# Fitting a minibinder to a nucleoside 2-deoxyribosyltransferase

The surface covered by this binder consists of several helices and their adjoining loops, with exposed hydrophobic side chains bordered by polar ones. It belongs to a nucleoside 2-deoxyribosyltransferase from the candidate division Zixibacteria. No binding measurements enter this account; all structures and outcomes are computed.

Target sequence: MKIFLGGIIQGSNVGSEICNQNYREQIKNILRKKYPDVEIFDPFEDHRHSVNYDDAQARRTFSMHLDELKSSDLMIAYLPQASLGTAIEMWEACRNGVPIVSISPLTTNWIVRFLTDKNFETIDSFEIFVIKNDLRKLFNRDQGHYRKIGEKV

Starting binder, 67 residues: SDFTEEDEDFAILMAQEGAQAVAQARGEDTSEVAKLEPTPENALAFFRENPEIYKLFLQAVDIMRAQ

A model of the two together, with the target as the first chain:
């Protein structure tokens, strides 16, 4: 099973007293505990030096991330705050039939409402779901999880 | 002329997300952005006010179509 871990890191930049929490690592640990052989692609860890890239390098890196996403069985999108880069990845996953689980309190965000197969408002609720359920049940679920804006749920 | 209904929906979704991201970066209240109607008019208004984000959006479209 291959998982693309999208989204942004939060909590580590506020106040600094609790900044040692890495929400991406917390999500990875939850997944590895349930699925010891899971392959997790983390674009942030893989290209931590991308801040120094010129435009051509940035385009190639982004294109490579989209290729990794399209070959993934599942996208997990951590969205504590709005992120255009994550939204583009979620759109690409949706278009390629890659199921999306989001972890976001942003329940009014259109990308969360319309592009995800399942949203969890907190990491704790995601953890409870993973303990009790098998994420692989989302594979091959629905070839049309995207729907036109304004259509019925 | 090549702008499909799917491309329109993508633009609308990205405009809402982009508007929220900009408000966050400026320390502004995002609640009004979250209440915006999902219309092409609102998406165009956002992109006119934020031309650098529109450029990034178009670059993303080009990359995804090349895939």
């Amino acid at each position: 099973m291959k998982i693309f871990l999208g989204g942004i890191i939060q909590g580590s930049n506020v106040g600094s007293e609790i900044c040692n929490q890495n929400y991406r690592e917390q999500i990875k640990n939850i997944l590895r505990k349930k699925y010891p052989d899971v392959e997790i692609f983390d674009p942030f860890e893989d290209h931590r030096h991308s801040v120094n890239y010129d435009d051509a390098q940035a385009r190639r890196t982004f294109s490579m991330h989209l290729d990794e996403l399209k070959s993934s069985d599942l996208m997990i999108a951590y969205l504590p705050q709005a992120s255009l880069g994550t939204a583009i990845e979620m759109w690409e996953a949706c278009r390629n039939g890659v199921p999306i689980v989001s972890i976001s309190p942003l329940t009014t965000n259109w990308i969360v409402r319309f592009l995800t197969d399942k949203n969890f408002e907190t990491i704790d609720s995601f953890e409870i779901f993973v303990i009790k359920n098998d994420l692989r049940k989302l594979f091959n679920r629905d070839q049309g999880h995207y729907r036109k804006i304004g259509e019925k749920v | 002329s090549d702008f499909t209904e799917e491309d329109e929906d993508f633009a609308i979704l990205m405009a809402q997300e982009g508007a929220q991201a900009v408000a966050q970066a400026r320390g502004e209240d995002t609640s009004e952005v979250a209440k915006l109607e999902p219309t092409p008019e609102n998406a165009l208004a956002f992109f006119r006010e934020n031309p650098e984000i529109y450029k990034l959006f178009l670059q993303a479209v080009d990359i995804m179509r090349a895939q």

The binder engages mainly through its first and fourth helices. Each candidate is built from, and compared with, the best design so far, called the incumbent.

## Candidate 1: E17Q and Q24E

Both replacements lie in the first helix. Binder Glu17 lies against target Ala82, Ser83, Leu84, Ala87 and Ile111, and hydrogen-bonds to Asn109 and the Ser83 backbone. Binder Gln24 touches target Gln81 and Ala82, bonding to the latter's backbone.

The pair makes no appreciable difference to predicted complex formation, and the incumbent stays. Gln17 loses Ser83 but keeps its other partners, while Glu24 reproduces the old contacts. Glutamate and glutamine have similar shapes, which probably eases the exchange.

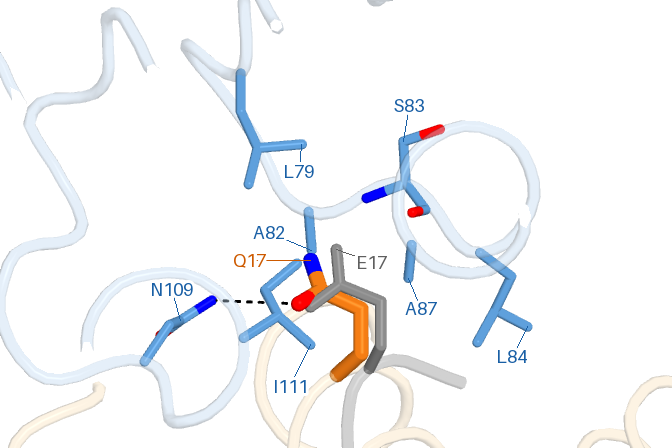
E17Q near target Ser83, Asn109 and Ile111, with the old side chain in gray, the new one in orange and target residues in blue. The close-ups each come from a single predicted structure, whose polar contacts are dashed; the discussion ignores those that don't recur across predictions.

## Candidate 2: A60Q

Binder Ala60, in the fourth helix, rests on target Ile88. In silico, the affinity of the A60Q variant is on par with the incumbent's, and it is set aside. Glutamine still touches Ile88, but its amide finds no hydrogen-bond partner on the target.

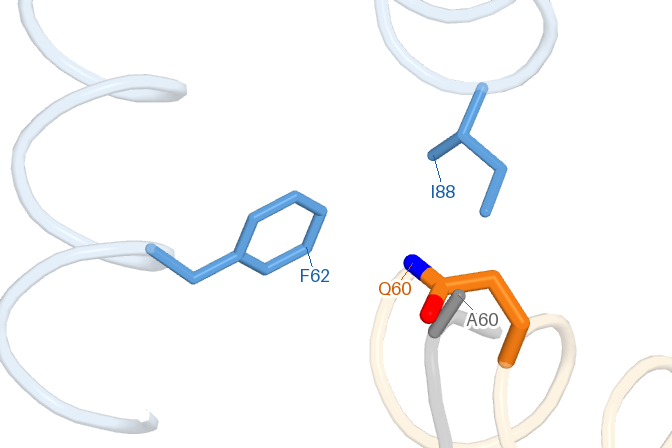
A60Q beside target Phe62 and Ile88.

## Candidate 3: F10I

Binder Phe10, in the first helix, sits against target Ile88 and Trp91. With isoleucine here, the predicted hold is tighter, and this candidate becomes the incumbent.

Ile10 leaves Ile88, keeps Trp91 and reaches target Leu115 and Tyr146. The binder's N-terminus also shifts: Phe3 meets target Trp91 and Arg95, and the Ser1 backbone bonds to Arg95, while Glu6 loses its salt bridge to that arginine. The gain may come from this wider repacking.

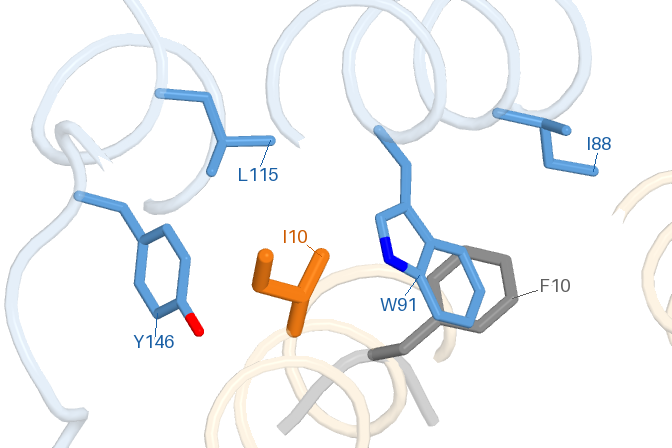
F10I among target Ile88, Trp91, Leu115 and Tyr146.

## Candidate 4: E17Q and Q24E

This pair now enters the Ile10 design. Binder Glu17 touches target Ala82, Ala87 and Ile111 and bonds to Ser83 and Asn109; Gln24 lies on target Gln81 and Ala82.

The predicted consequence for complex formation is a large loss, and the incumbent stays. No reliable bound arrangement emerges. Since the same pair is neutral alongside Phe10, the Ile10 interface may be less tolerant of further change.

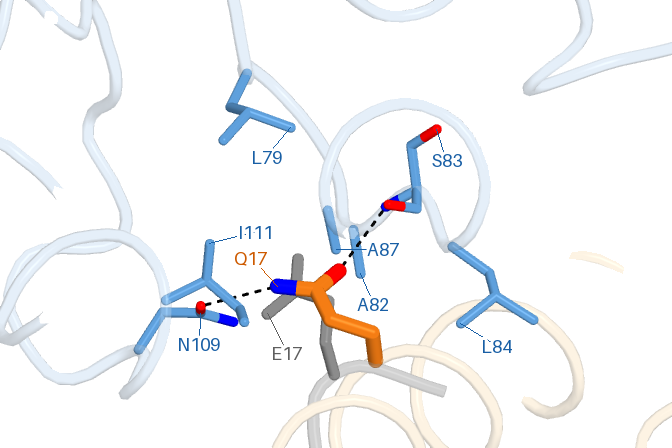
E17Q with target Ala82, Ser83, Ala87, Asn109 and Ile111.

## Candidate 5: D7E and I10F

In the incumbent's first helix, Asp7 hydrogen-bonds to target Trp91 and forms a salt bridge with Arg95. Binder Ile10 touches target Trp91, Leu115 and Tyr146.

Computed affinity improves, and both replacements are carried forward. Phe10 again spans Ile88 and Trp91, and binder Leu13 and Met14 pick up target Trp91 and Leu84, respectively. Glu7 has no persistent target contact. This design differs from the start only by D7E, which suggests that the replacement helps, perhaps because glutamate favors a helix more than aspartate does.

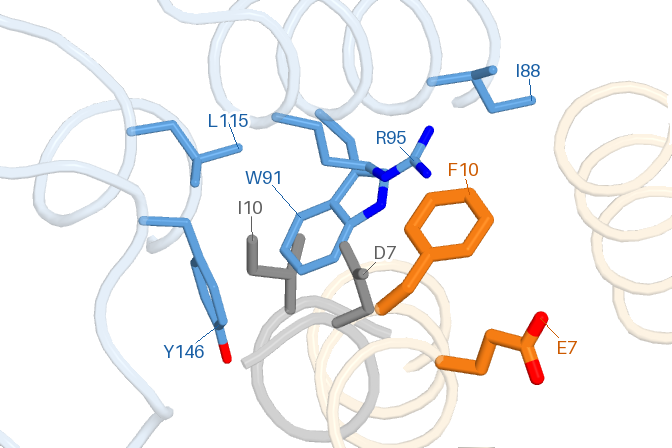
I10F and D7E near target Ile88, Trp91, Arg95 and Tyr146.

## Candidate 6: E17D

Binder Glu17 reaches the target's Ala82–Leu84 stretch as well as Ala87, Asn109 and Ile111. Shortening it to aspartate leaves the modelled hold neither tighter nor looser, so glutamate remains.

Asp17 retains only Ala87, Ile111 and the Asn109 hydrogen bond. New contacts from binder Gln16 to the target Trp110 backbone, and from Gln20 to target Ala82, may compensate.

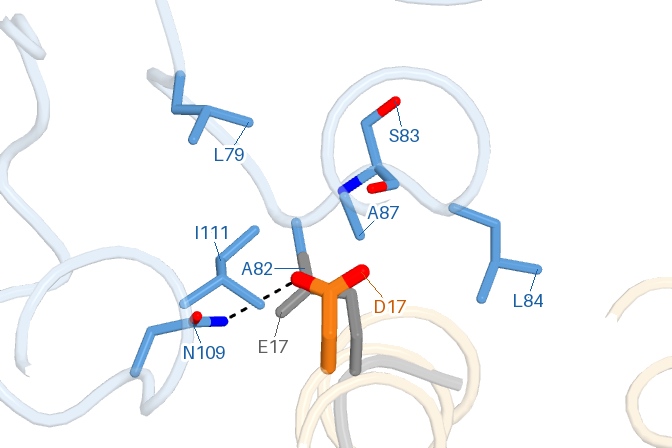
E17D between target Ser83, Ala87, Asn109 and Ile111.

## Candidate 7: A21E

Binder Ala21, in the first helix, only grazes target Ala82. Glutamate makes no real difference to predicted complex formation and is not adopted. It does reach target Leu84 and bond to its backbone, but the cost of stripping water from a carboxylate may cancel the benefit.

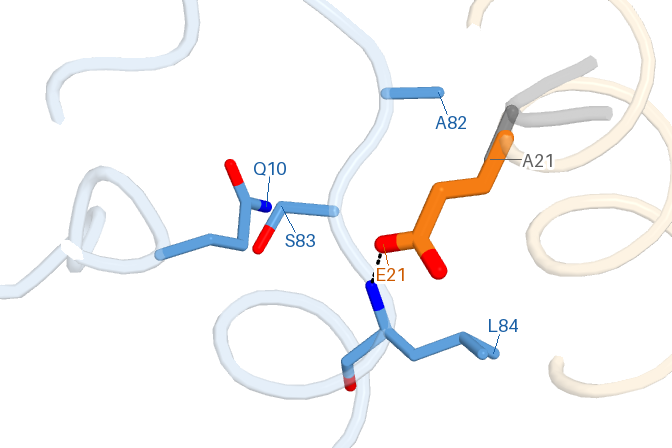
A21E beside target Ala82, Ser83 and Leu84.

## Candidate 8: G18M and P38W

Binder Gly18, in the first helix, makes glancing contact with target Leu84, and Pro38, in a loop, rests on target Trp110 and Ile149.

In silico, affinity falls far below that of the incumbent, which is retained. The complex has no dependable structure. Both replacements add considerable bulk, and one removes a proline that restrains the loop, so crowding or distortion is plausible. Neither can be singled out.

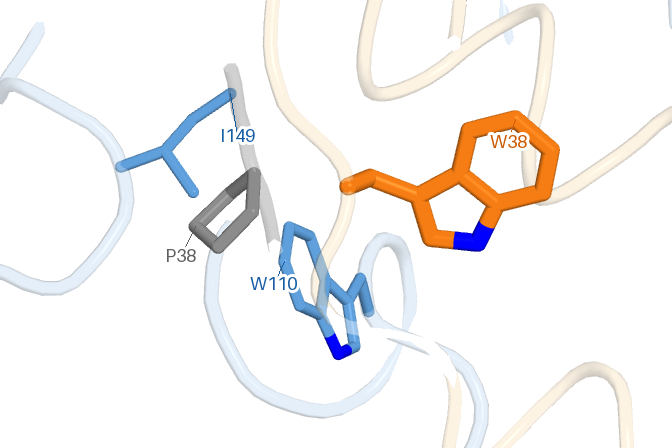
P38W next to target Trp110 and Ile149.

## Candidate 9: Q24F and I63F

Binder Gln24 touches target Gln81 and bonds to the Ala82 backbone. Binder Ile63, in the fourth helix, lies on target Arg59, Phe62 and Ser63.

With both phenylalanines, the predicted hold is looser, and the incumbent stands. Phe24 keeps only Gln81, having no side-chain group for the backbone bond. Phe63 trades Arg59 and Phe62 for Leu66, and binder Gln20 loses its bond to target Asn109. Either ring could be responsible.

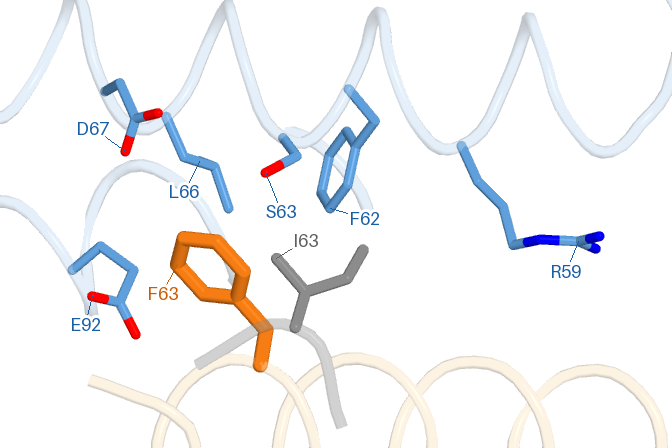
I63F among target Arg59, Phe62, Ser63 and Leu66.

## Candidate 10: Q24E

Here the replacement of binder Gln24, which lies on target Gln81 and Ala82, is made alone. The prediction is a gain in complex formation, and Glu24 joins the incumbent.

It preserves both contacts and the bond to the Ala82 backbone, while binder Gln20 now also touches Ala82. A carboxylate may be a better partner for that backbone, although such similar contacts leave the cause uncertain.

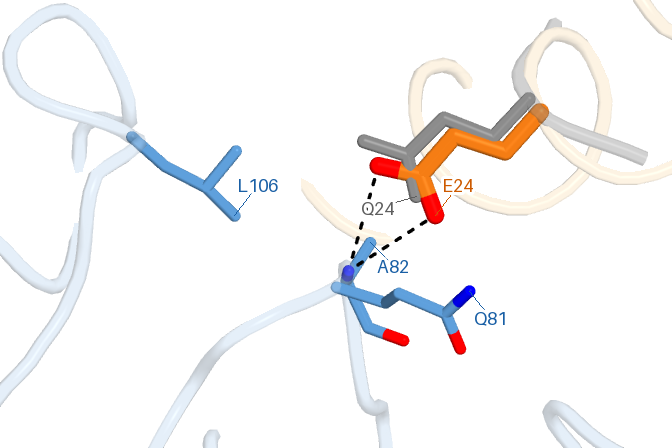
Q24E near target Gln81, Ala82 and Leu106.

## Candidate 11: E17D and E24P

Binder Glu17 and Glu24 both hydrogen-bond to the backbone of the target's Gln81–Ser83 loop, and Glu17 also bridges to Asn109 and Ile111.

Computed affinity declines, so both glutamates stay. Asp17 keeps only Asn109 and Ile111, and Pro24 makes no lasting contact, leaving both bonds to the loop broken. E17D alone is neutral in candidate 6, so suspicion falls on the helix-disrupting proline or on the combination.

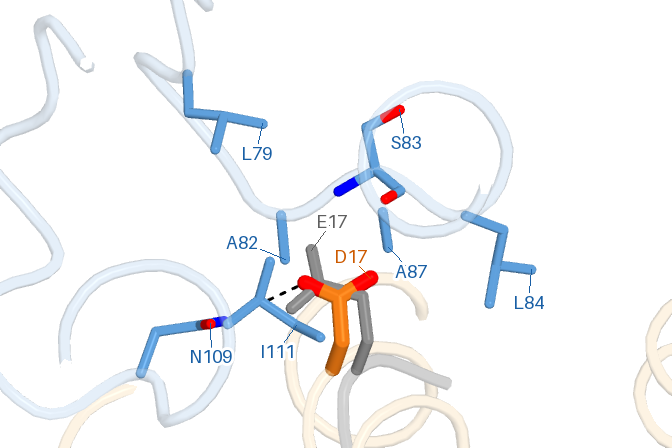
E17D with target Ala82, Ser83, Asn109 and Ile111.

## Candidate 12: E17Q

Binder Glu17, bonded to target Ser83 and Asn109, is the only residue replaced. The modelled hold is essentially unchanged, as is the incumbent.

Gln17 gives up both hydrogen bonds but still lies against target Ala82, Leu84, Ala87 and Ile111. Binder Gln16 gains contact with target Asn109 and a bond to the Trp110 backbone, possibly offsetting the loss. A charge at position 17 appears dispensable here.

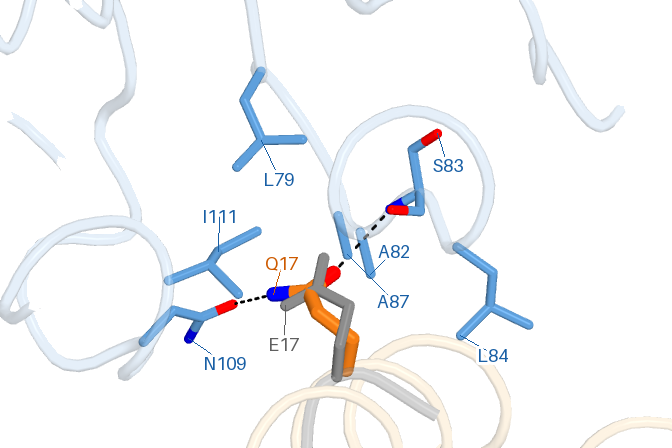
E17Q among target Ala82, Leu84, Ala87, Asn109 and Ile111.

## Candidate 13: F10I and Q20A

Binder Phe10 covers target Ile88 and Trp91. Farther along the same helix, Gln20 touches target Ala82 and bonds to Asn109.

Predicted complex formation suffers a large loss, with no trustworthy placement of the binder, and the incumbent stays. Alanine cannot make Gln20's hydrogen bond, but the effects are not separable. As in candidate 4, isoleucine at position 10 fares poorly in the company of other replacements.

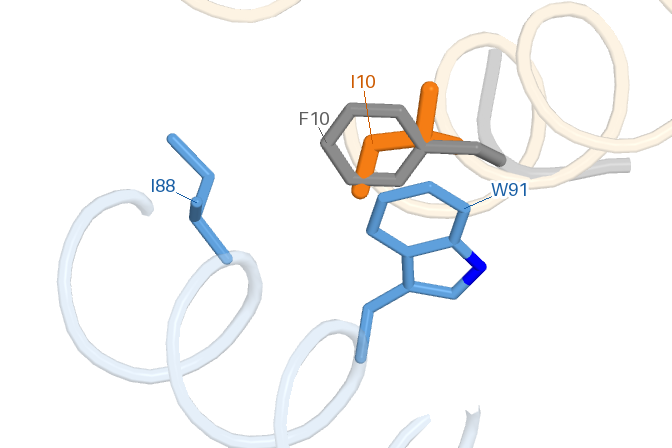
F10I beside target Ile88 and Trp91.

## Candidate 14: Q16R and Q59S

Binder Gln16, in the first helix, rests on target Trp110, while binder Gln59, in the fourth, just brushes target Arg59.

In silico, affinity drops relative to the incumbent, and neither replacement is kept. Arg16 and Ser59 retain the same partners, although binder Ile12 loses touch with Trp110. Poorer coverage of that ring may contribute, but the contacts do not identify the responsible replacement.

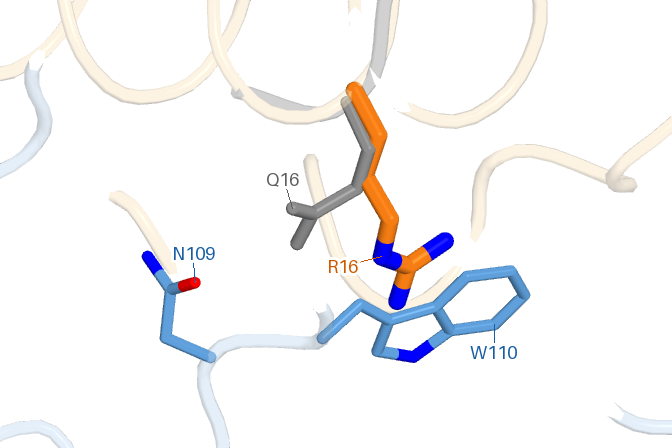
Q16R near target Asn109 and Trp110.

## Candidate 15: F10M

The ring of binder Phe10, lying on target Ile88 and Trp91, gives way to a flexible methionine. The predicted hold is much looser, and phenylalanine stays.

Met10 touches the same residues, but binder Leu56, in the fourth helix, loses target Leu84 and Ile88. Methionine may support the surrounding packing less well than a more rigid side chain does. Having the same neighbors does not ensure the same fit.

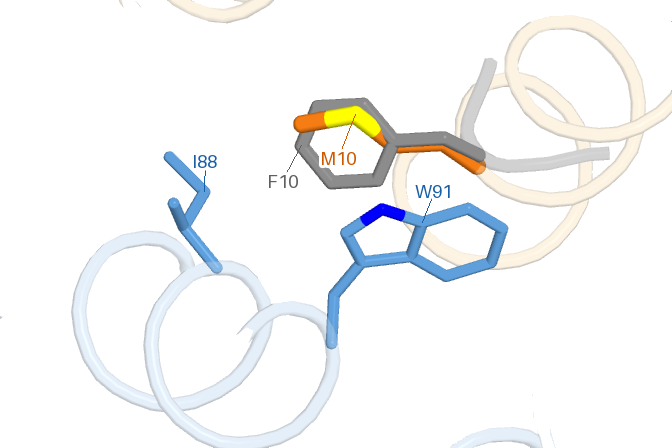
F10M against target Ile88 and Trp91.

## Candidate 16: F10L and E24V

Binder Phe10 meets target Ile88 and Trp91, and Glu24 bonds to the target's Ala82 backbone.

The computed result for complex formation is a large loss, and the incumbent is unchanged. No credible binding mode is found. Leucine lacks the ring's flat face and valine cannot form the side-chain hydrogen bond, so either or both could account for the result.

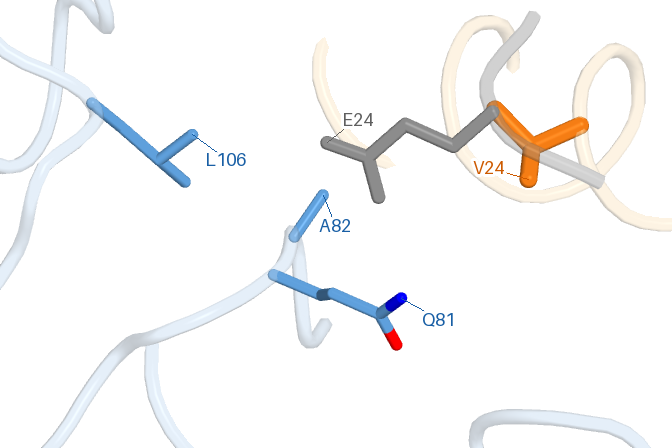
E24V beside target Gln81, Ala82 and Leu106.

## Candidate 17: A15M and E17Q

Binder Ala15, in the first helix, has no consistent target contact. Glu17 occupies its site between target Ser83, Asn109 and Ile111.

Predicted affinity improves, and both replacements enter the incumbent. Met15 reaches target Trp110, while Gln17 and Gln16 behave as in candidate 12. Because E17Q alone is neutral on this same design, the gain probably comes from methionine, whose long nonpolar side chain can cover more of the tryptophan ring.

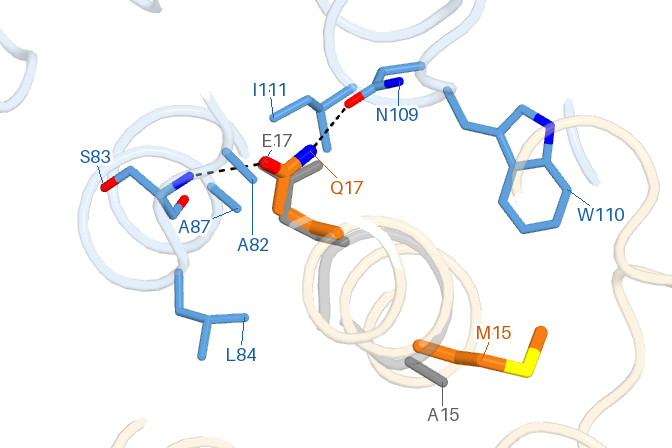
A15M and E17Q with target Ala82, Leu84, Asn109, Trp110 and Ile111.

## Candidate 18: F10D

Aspartate replaces binder Phe10, the partner of target Ile88 and Trp91. The modelled hold is far looser, no convincing complex forms, and the incumbent stays. A short, charged side chain probably leaves this nonpolar patch uncovered while being costly to bury.

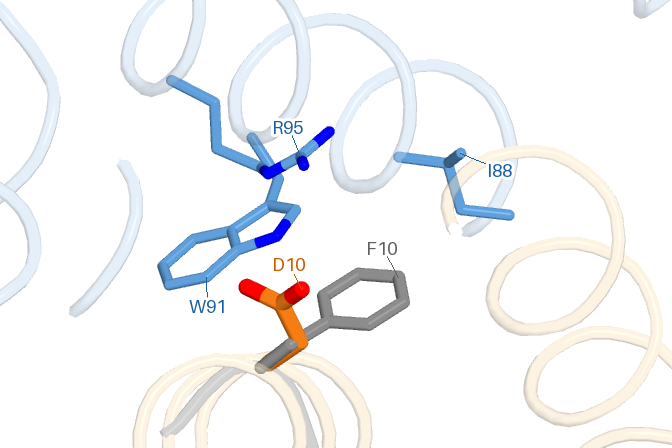
F10D, overlaid on the incumbent's pose, near target Ile88, Trp91 and Arg95.

## What the target favors

The best design is candidate 17, which carries D7E, A15M, E17Q and Q24E. It is predicted to bind far better than the starting design, and its interface is modelled with confidence.

Final sequence: SDFTEEEEDFAILMMQQGAQAVAEARGEDTSEVAKLEPTPENALAFFRENPEIYKLFLQAVDIMRAQ

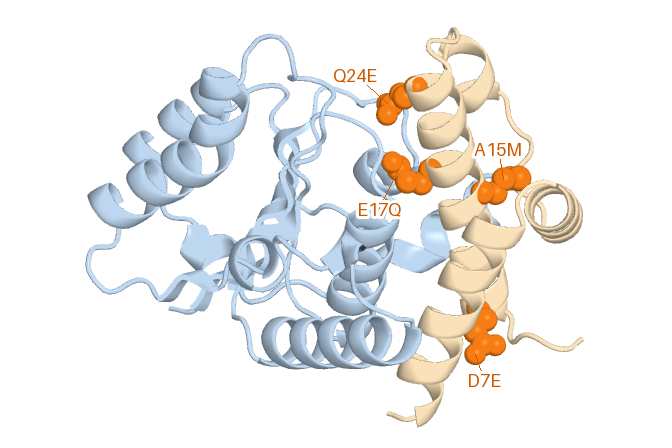
The final complex, with the target in pale blue, the binder in pale orange and side chains that differ from the start as orange spheres.

The predictions favor a hydrophobic center over target Leu84, Ile88 and Trp91, supplied by binder Phe10, Leu13 and Met14 and backed by Leu56, Ala60 and Met64. Phenylalanine is the most dependable choice at position 10; isoleucine helps only in the starting background. Target Trp110 offers another nonpolar surface, covered by binder Ile12, Leu13, Met15 and Pro38, with Gln16 bonding to its backbone.

Around this center, the predictions favor polar side chains with sufficient reach: binder Glu24 for the target's Ala82 backbone, Gln20 for Asn109 and Glu6 for Arg95. Position 17 accepts glutamate, glutamine or aspartate in suitable backgrounds, and glutamate is preferred at position 7 despite making no steady contact.

They disfavor methionine or aspartate at position 10. On the less certain evidence of paired replacements, they also argue against proline or hydrophobic residues at 24, alanine at 20, added bulk at 18, 38 and 63, and arginine at 16 together with serine at 59.